# Minibinder mutants against a Micromonosporaceae hemerythrin-like domain-containing protein

Target sequence: MTTARQDVIDTLLGQHQQIKLLFAQVESATREHKQELFTELVATLAVHETVEQHLVHPLAERDLPDGPKVVPARLAEEDEARQALSALYAQGVADAGFDAQLAVLRDSVAAHAEAEEELEFLRLREVTDPAELARMEEVVRAAQLLAPSAAQPDAATGEARPLAGPPDEVFDRVRELLAQSAGEGGVRS

Starting binder, 65 residues: SDEDLERMKEAKRRIREAIESGEADRDEVFEQAADLIREALRRGEPELAFSIVALLIKYLLKFLR

The predicted pose of the binder on its target:
């Protein structure tokens, strides 16, 4: 297999496609499976957006001429998406209006993704060392491991999913855990 | 189990030390970190998995200009 080295932009584009598919899966699912997929959607968005906030948006704001304008707009869209997820959670997957509101969010997230791709991702690829893009890709791929596994129940232990529950709490938990403020190992007394 | 958790925490410390020394191959460190993330998730330790990703982000940002 001949491989052109995949960079972080390719991986982020793939994550946007996975999120679009996950929206479709939630829309088509019923009852408990719909709730499970919605939990997975929330966790996936929380991890994806938090990693972008740590790696992509800071680079775009620093390295792109219009970054100081572009990045705040993307951050506002991400905050609006979190708020919409919280409203959907409160409404509940079985509510008759859930699918209509989910479709509104899906379209907003798709527009947000297109803006990121055109205004940040492709432009960053032009100005960032290919070796650094490849290293960023490894980190983003490692982070991608967190959402699907952490959202799944652990049948062996019976523990609750660490990324389940109200979306505001899920997003806060991801932000806290990725900021190393949780004190997991490495804290000296 | 507590024994598994402590072993994985020690592995994380070694990854951090390799990064901080500046002498380790970065690609090997990221591969070792990815393997440890997968193990932590498999063993029901998602908070440790997150902390390893946070470590990678922190040190990646130190190397970007």
């Amino acid at each position: 297999m001949t491989t052109a080295r995949q960079d972080v932009i390719d991986t982020l584009l793939g994550q946007h496609q996975q999120i679009k598919l996950l929206f479709a899966q939630v829309e088509s699912a019923t009852r408990e499976h719909k709730q499970e997929l919605f939990t997975e959607l929330v966790a996936t968005l929380a991890v994806h957006e938090t990693v972008e906030q740590h790696l992509v948006h800071p680079l775009a704001e620093r390295d792109l001429p219009d970054g100081p304008k572009v990045v705040p707009a993307r951050l506002a869209e991400e905050d609006e998406a979190r708020q919409a997820l919280s409203a959907l959670y409160a409404q509940g997957v079985a509510d008759a209006g859930f699918d209509a509101q989910l479709a509104v969010l899906r379209d907003s997230v798709a527009a947000h993704a297109e803006a990121e791709e055109e205004l940040e991702f492709l432009r960053l690829r032009e100005v960032t060392d290919p070796a650094e893009l490849a290293r960023m890709e490894e980190v983003v791929r490692a982070a991608q491991l967190l959402a699907p596994s952490a959202a799944q129940p652990d049948a062996a232990t019976g523990e609750a999913r660490p990324l389940a529950g109200p979306p505001d709490e899920v997003f806060d938990r991801v932000r806290e855990l990725l900021a190393q403020s949780a004190g997991e190992g490495g804290v000296r007394s | 189990s507590d024994e598994d958790l402590e072993r994985m925490k020690e592995a994380k410390r070694r990854i951090r030390e390799a990064i901080e020394s500046g002498e380790a191959d970065r690609d090997e460190v990221f591969e070792q970190a990815a393997d440890l993330i997968r193990e932590a998730l498999r063993r029901g330790e998602p908070e440790l998995a997150f902390s390893i990703v946070a470590l990678l982000i922190k040190y990646l940002l130190k190397f970007l200009r």

The site centers on two helical stretches of the target, roughly E132 to L146 and R173 to A179, along with the loop around P162 and residues near L55. The binder faces it with helices 2 and 3. All structures and changes in binding described here are computed, not measured.

## L64E

Binder L64, in the C-terminal loop, rests against target E132 and M136. With L64E, the binder is predicted to perform like the running best, here the starting design. The glutamate loses both contacts and only grazes target R62, suggesting that the leucine's packing contributes little. L64 stays.

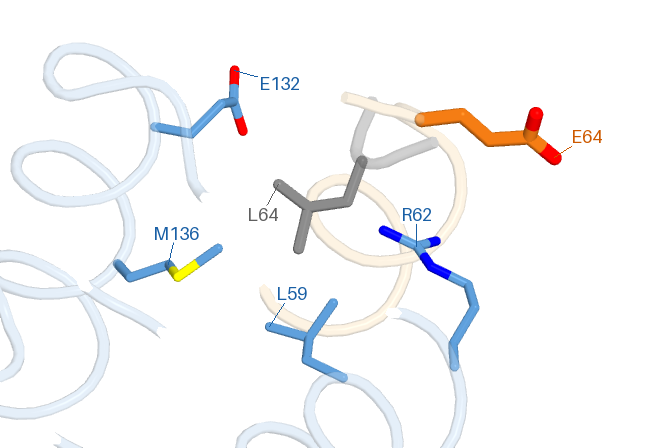
L64E near target R62, E132 and M136, with the old side chain gray, the new one orange and target residues blue. Only one of the repeated predictions is pictured each time, with dashes for its possible hydrogen bonds; only those that persist from model to model count as bonds in the text.

## L61K

Binder L61, in helix 3, lies against target L55. The predicted effect of L61K is favorable for binding, and the mutant becomes the running best. The lysine packs against target H54 and hydrogen bonds to it. It probably suits this spot because it adds a polar tip while keeping a hydrocarbon stem.

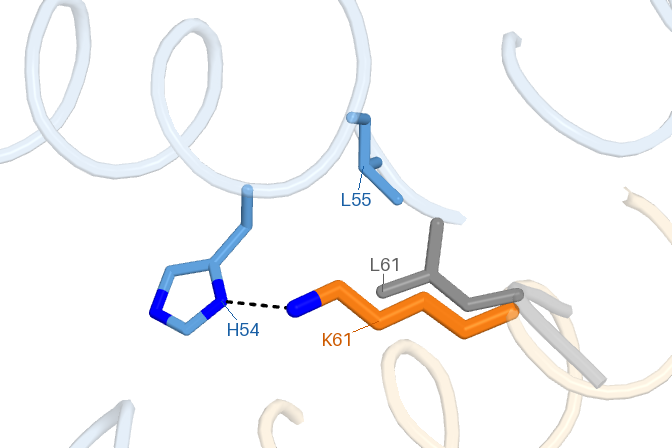
L61K with target H54 and L55.

## F50Y

Binder F50, in helix 3, sits among target L146, L163, V174, L177 and L178. F50Y is predicted to make a tighter binder than the running best and is carried forward. Tyrosine keeps those contacts and also reaches target V47, so it may fill the hydrophobic pocket more completely. Elsewhere, binder R38 picks up target A156 and T157, binder L41 also meets T157, and binder P46 leaves target P162.

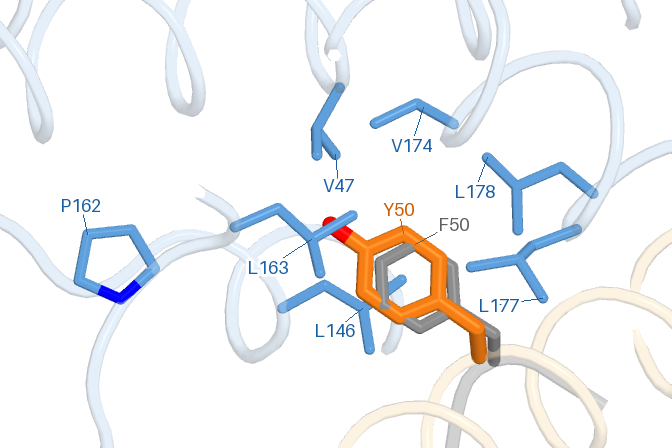
F50Y among target V47, L146, L163, V174, L177 and L178.

## A49Q

Binder A49, in helix 3, only brushes target L146. With A49Q, the binder is predicted to underperform the running best by a wide margin, so alanine stays. Glutamine packs against L146, but binder R38 and L41 lose their contacts with the target's A156–T157 segment. The larger side chain may keep the binder from seating as before.

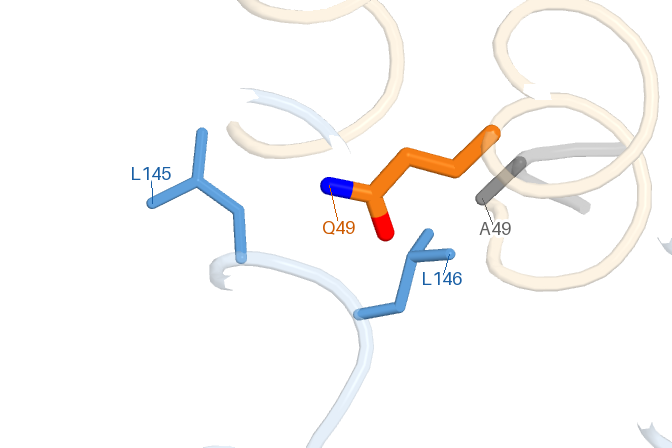
A49Q beside target L145 and L146.

## Y50W

Binder Y50 contacts target V47, L146, L163, V174, L177 and L178. The computed effect of Y50W is strongly unfavorable for binding. Tryptophan retains all of these except V47, while helix 2 loses target A156 and T157. The broader ring probably fits the pocket less well, despite its hydrophobicity.

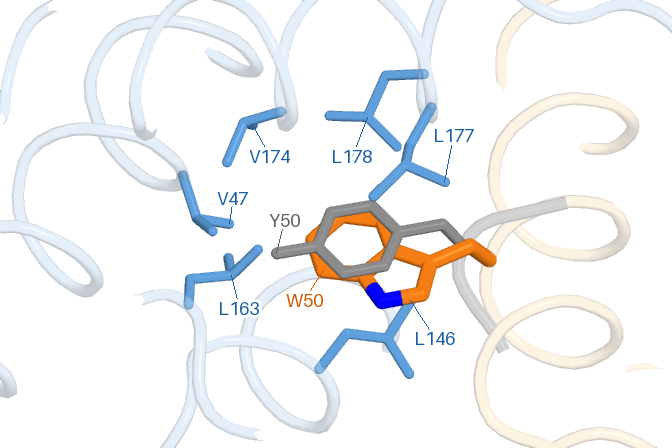
Y50W with target V47, L146, L163, V174, L177 and L178.

## Y50I

Y50I replaces the same pocket-lining tyrosine with a shorter, branched side chain. The mutant is predicted to bind far more loosely than the running best, and Y50 stays. Isoleucine reaches only target L146 and L177, and the contacts with target A156 and T157 again disappear. It likely leaves much of the pocket unfilled.

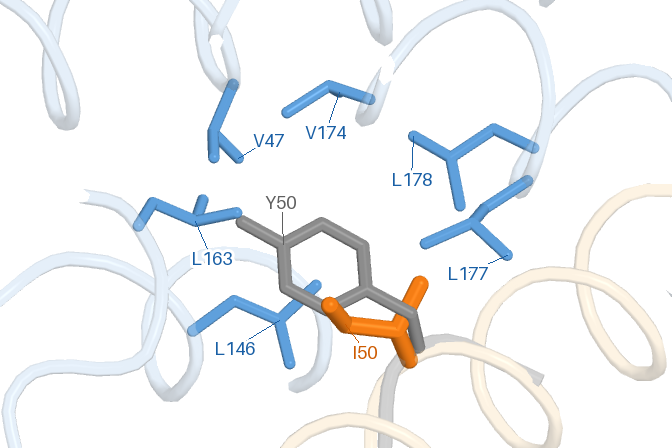
Y50I with target L146, L177 and neighboring pocket residues.

## L64G

L64G removes the binder side chain that lies against target E132 and M136. The mutant is expected to perform like the running best and is not kept. Glycine makes a backbone hydrogen bond to target R135. That may offset the lost packing, or the packing may simply matter little.

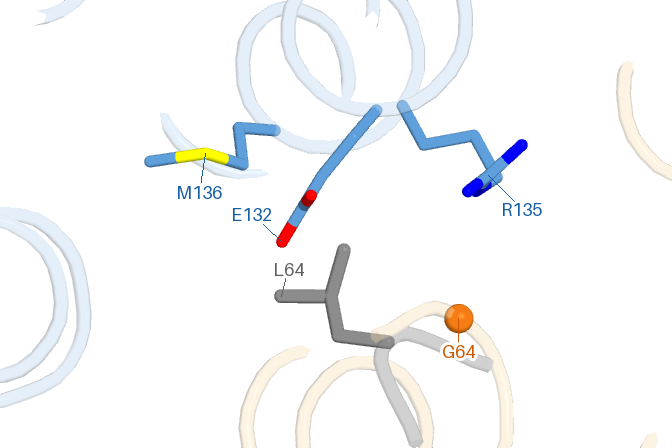
L64G with target E132, R135 and M136.

## F63W

Binder F63, at the end of helix 3, makes only glancing contact with target R135. The predicted effect of F63W is neutral for binding, and F63 stays. Tryptophan finds no lasting partner on the target, so its extra surface probably goes unused.

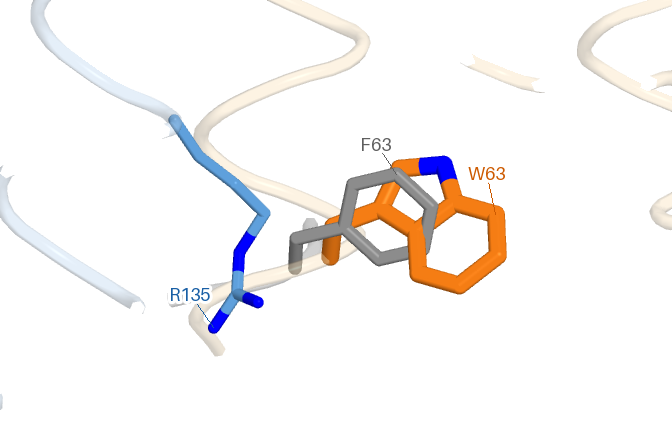
F63W near target R135.

## L64K

L64K puts a positive charge where the binder's leucine meets target E132 and M136. The mutant is predicted to bind neither more tightly nor more loosely than the running best, so L64 remains. Lysine touches E132 but gives up M136. With acidic, basic and absent side chains all tolerated, this position appears undemanding.

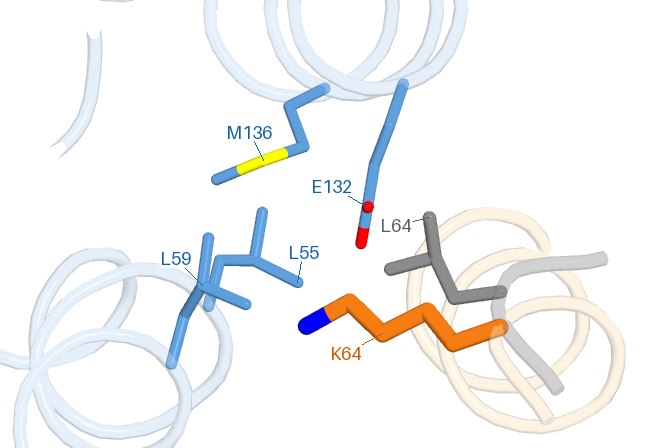
L64K with target E132 and M136.

## K58Q

Binder K58, in helix 3, has no consistent contact with the target. With K58Q, the modelled binder performs like the running best, and lysine stays. Glutamine lies against target S181 and hydrogen bonds to it. A bond to this loop residue may gain little over bonds to water.

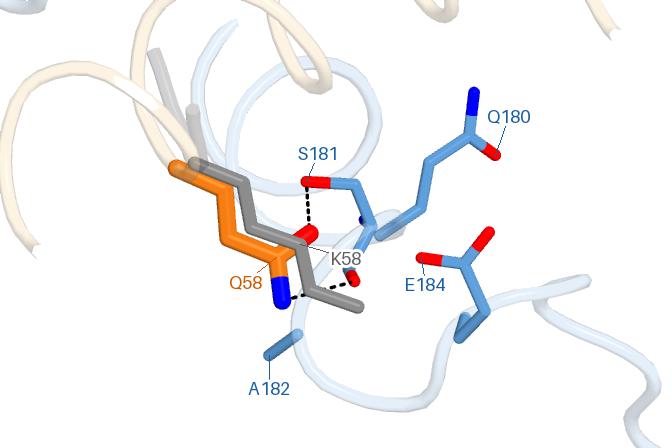
K58Q near target Q180, S181 and A182.

## I37V

Binder I37, in helix 2, leans on target L145. The computed effect of I37V is favorable for binding, making this mutant the running best. Valine still touches L145, but the binder shifts. Binder F30 moves from target E138 and V139 to R141 and A142, binder R26 settles against target E138, and binder R38 leaves L145. Trimming one carbon may let helix 2 seat more comfortably.

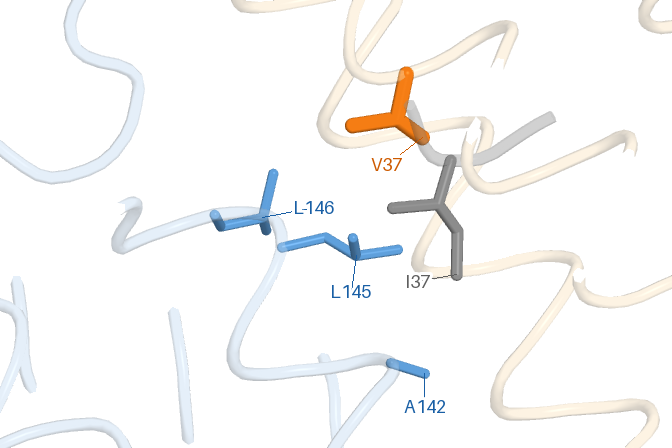
I37V with target A142, L145 and L146.

## K62Y

Binder K62, in helix 3, makes no sustained contact with the target. K62Y is predicted to give a much looser binder than the running best and is dropped. Tyrosine finds no partner either, but the binder moves: its R26 loses a salt bridge to target E138 and approaches the like-charged target R135. That may account for the loss, though the contacts do not explain why the binder moves.

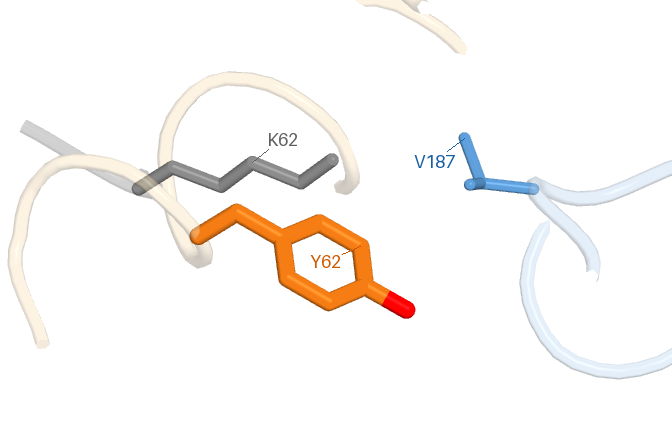
K62Y near target V187, with the old binder laid onto the new pose.

## K61A

In the running best, binder K61 now hydrogen bonds to the backbone of target L178. With K61A, the binder is predicted to underperform, so K61 stays. Alanine cannot make that bond and scarcely reaches target V139. The binder shifts, and its Y50 loses hydrogen bonds to the backbone of target R173 and L177. The lysine probably helps hold helix 3 in position.

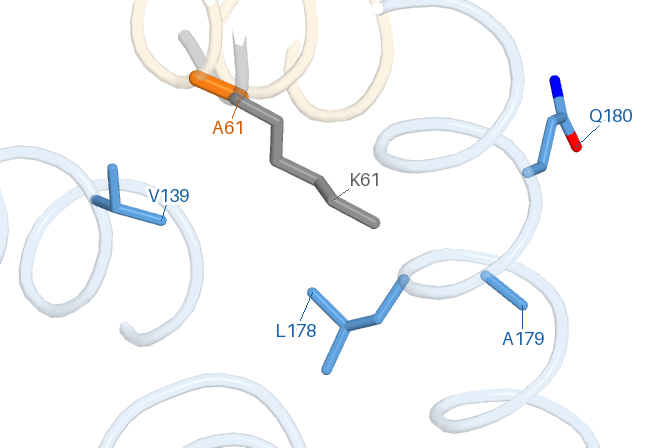
K61A with target V139, L178, A179 and Q180.

## R65H

The binder's terminal R65 rests on target E132 and makes a backbone hydrogen bond to it. The predicted effect of R65H is neutral for binding, and R65 stays. Histidine loses the packing but keeps the bond, which presumably depends little on the side chain.

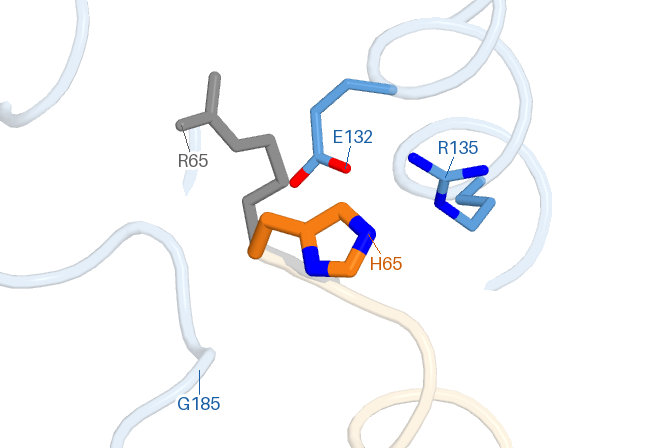
R65H with target E132 and R135.

## A49Y

A49Y places a large ring where the binder's alanine just grazes target L146. The mutant is expected to be a looser binder than the running best and is not kept. Tyrosine packs against target L145, L146 and P162 and hydrogen bonds to the backbone of both leucines. However, binder Y50 moves toward P162, losing L146 and its bond to the backbone of target R173. The new contacts seem to come at the expense of a more valuable neighbor.

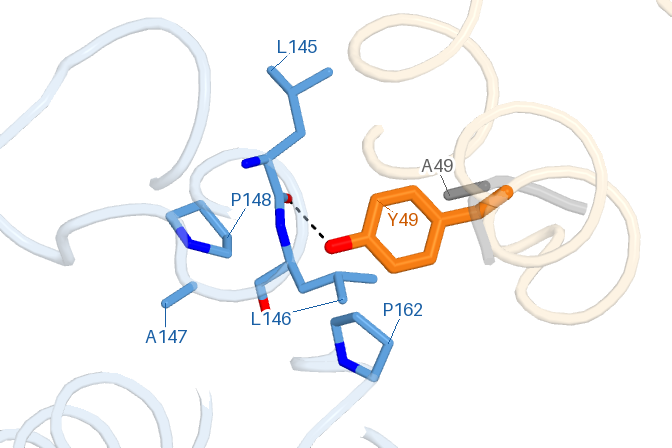
A49Y with target L145, L146 and P162.

## I37V+F50Y+L61K

The best design overall carries these three mutations. It is predicted to bind far better than the start, and its interface is modelled with confidence.

Final sequence: SDEDLERMKEAKRRIREAIESGEADRDEVFEQAADLVREALRRGEPELAYSIVALLIKYLKKFLR

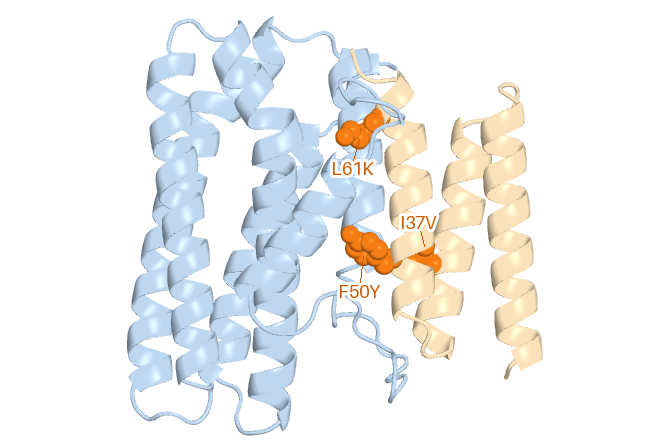
The final complex, with the target pale blue, the binder pale orange and the side chains of I37V+F50Y+L61K as orange spheres.

The predictions favor a hydrophobic core with polar anchors. Binder V53, L56, I57 and L60 cover target V139, A142, A143, L145, L146, L177 and L178, although none of these binder positions is varied here. At binder position 50, tyrosine is preferred over phenylalanine and strongly over tryptophan or isoleucine. In the final model it combines packing with hydrogen bonds to the backbone of target R173 and L177. Binder position 61 favors lysine, long enough to bond to the backbone of target L178, and position 37 favors the compact valine against target L145.

The predictions argue against bulk at binder position 49, tyrosine at 62, and shifts that break the salt bridge between binder R26 and target E138. The substitutions tried at binder positions 58, 63, 64 and 65 make little difference. Extra contacts alone do not ensure better predicted binding, particularly when they displace binder Y50.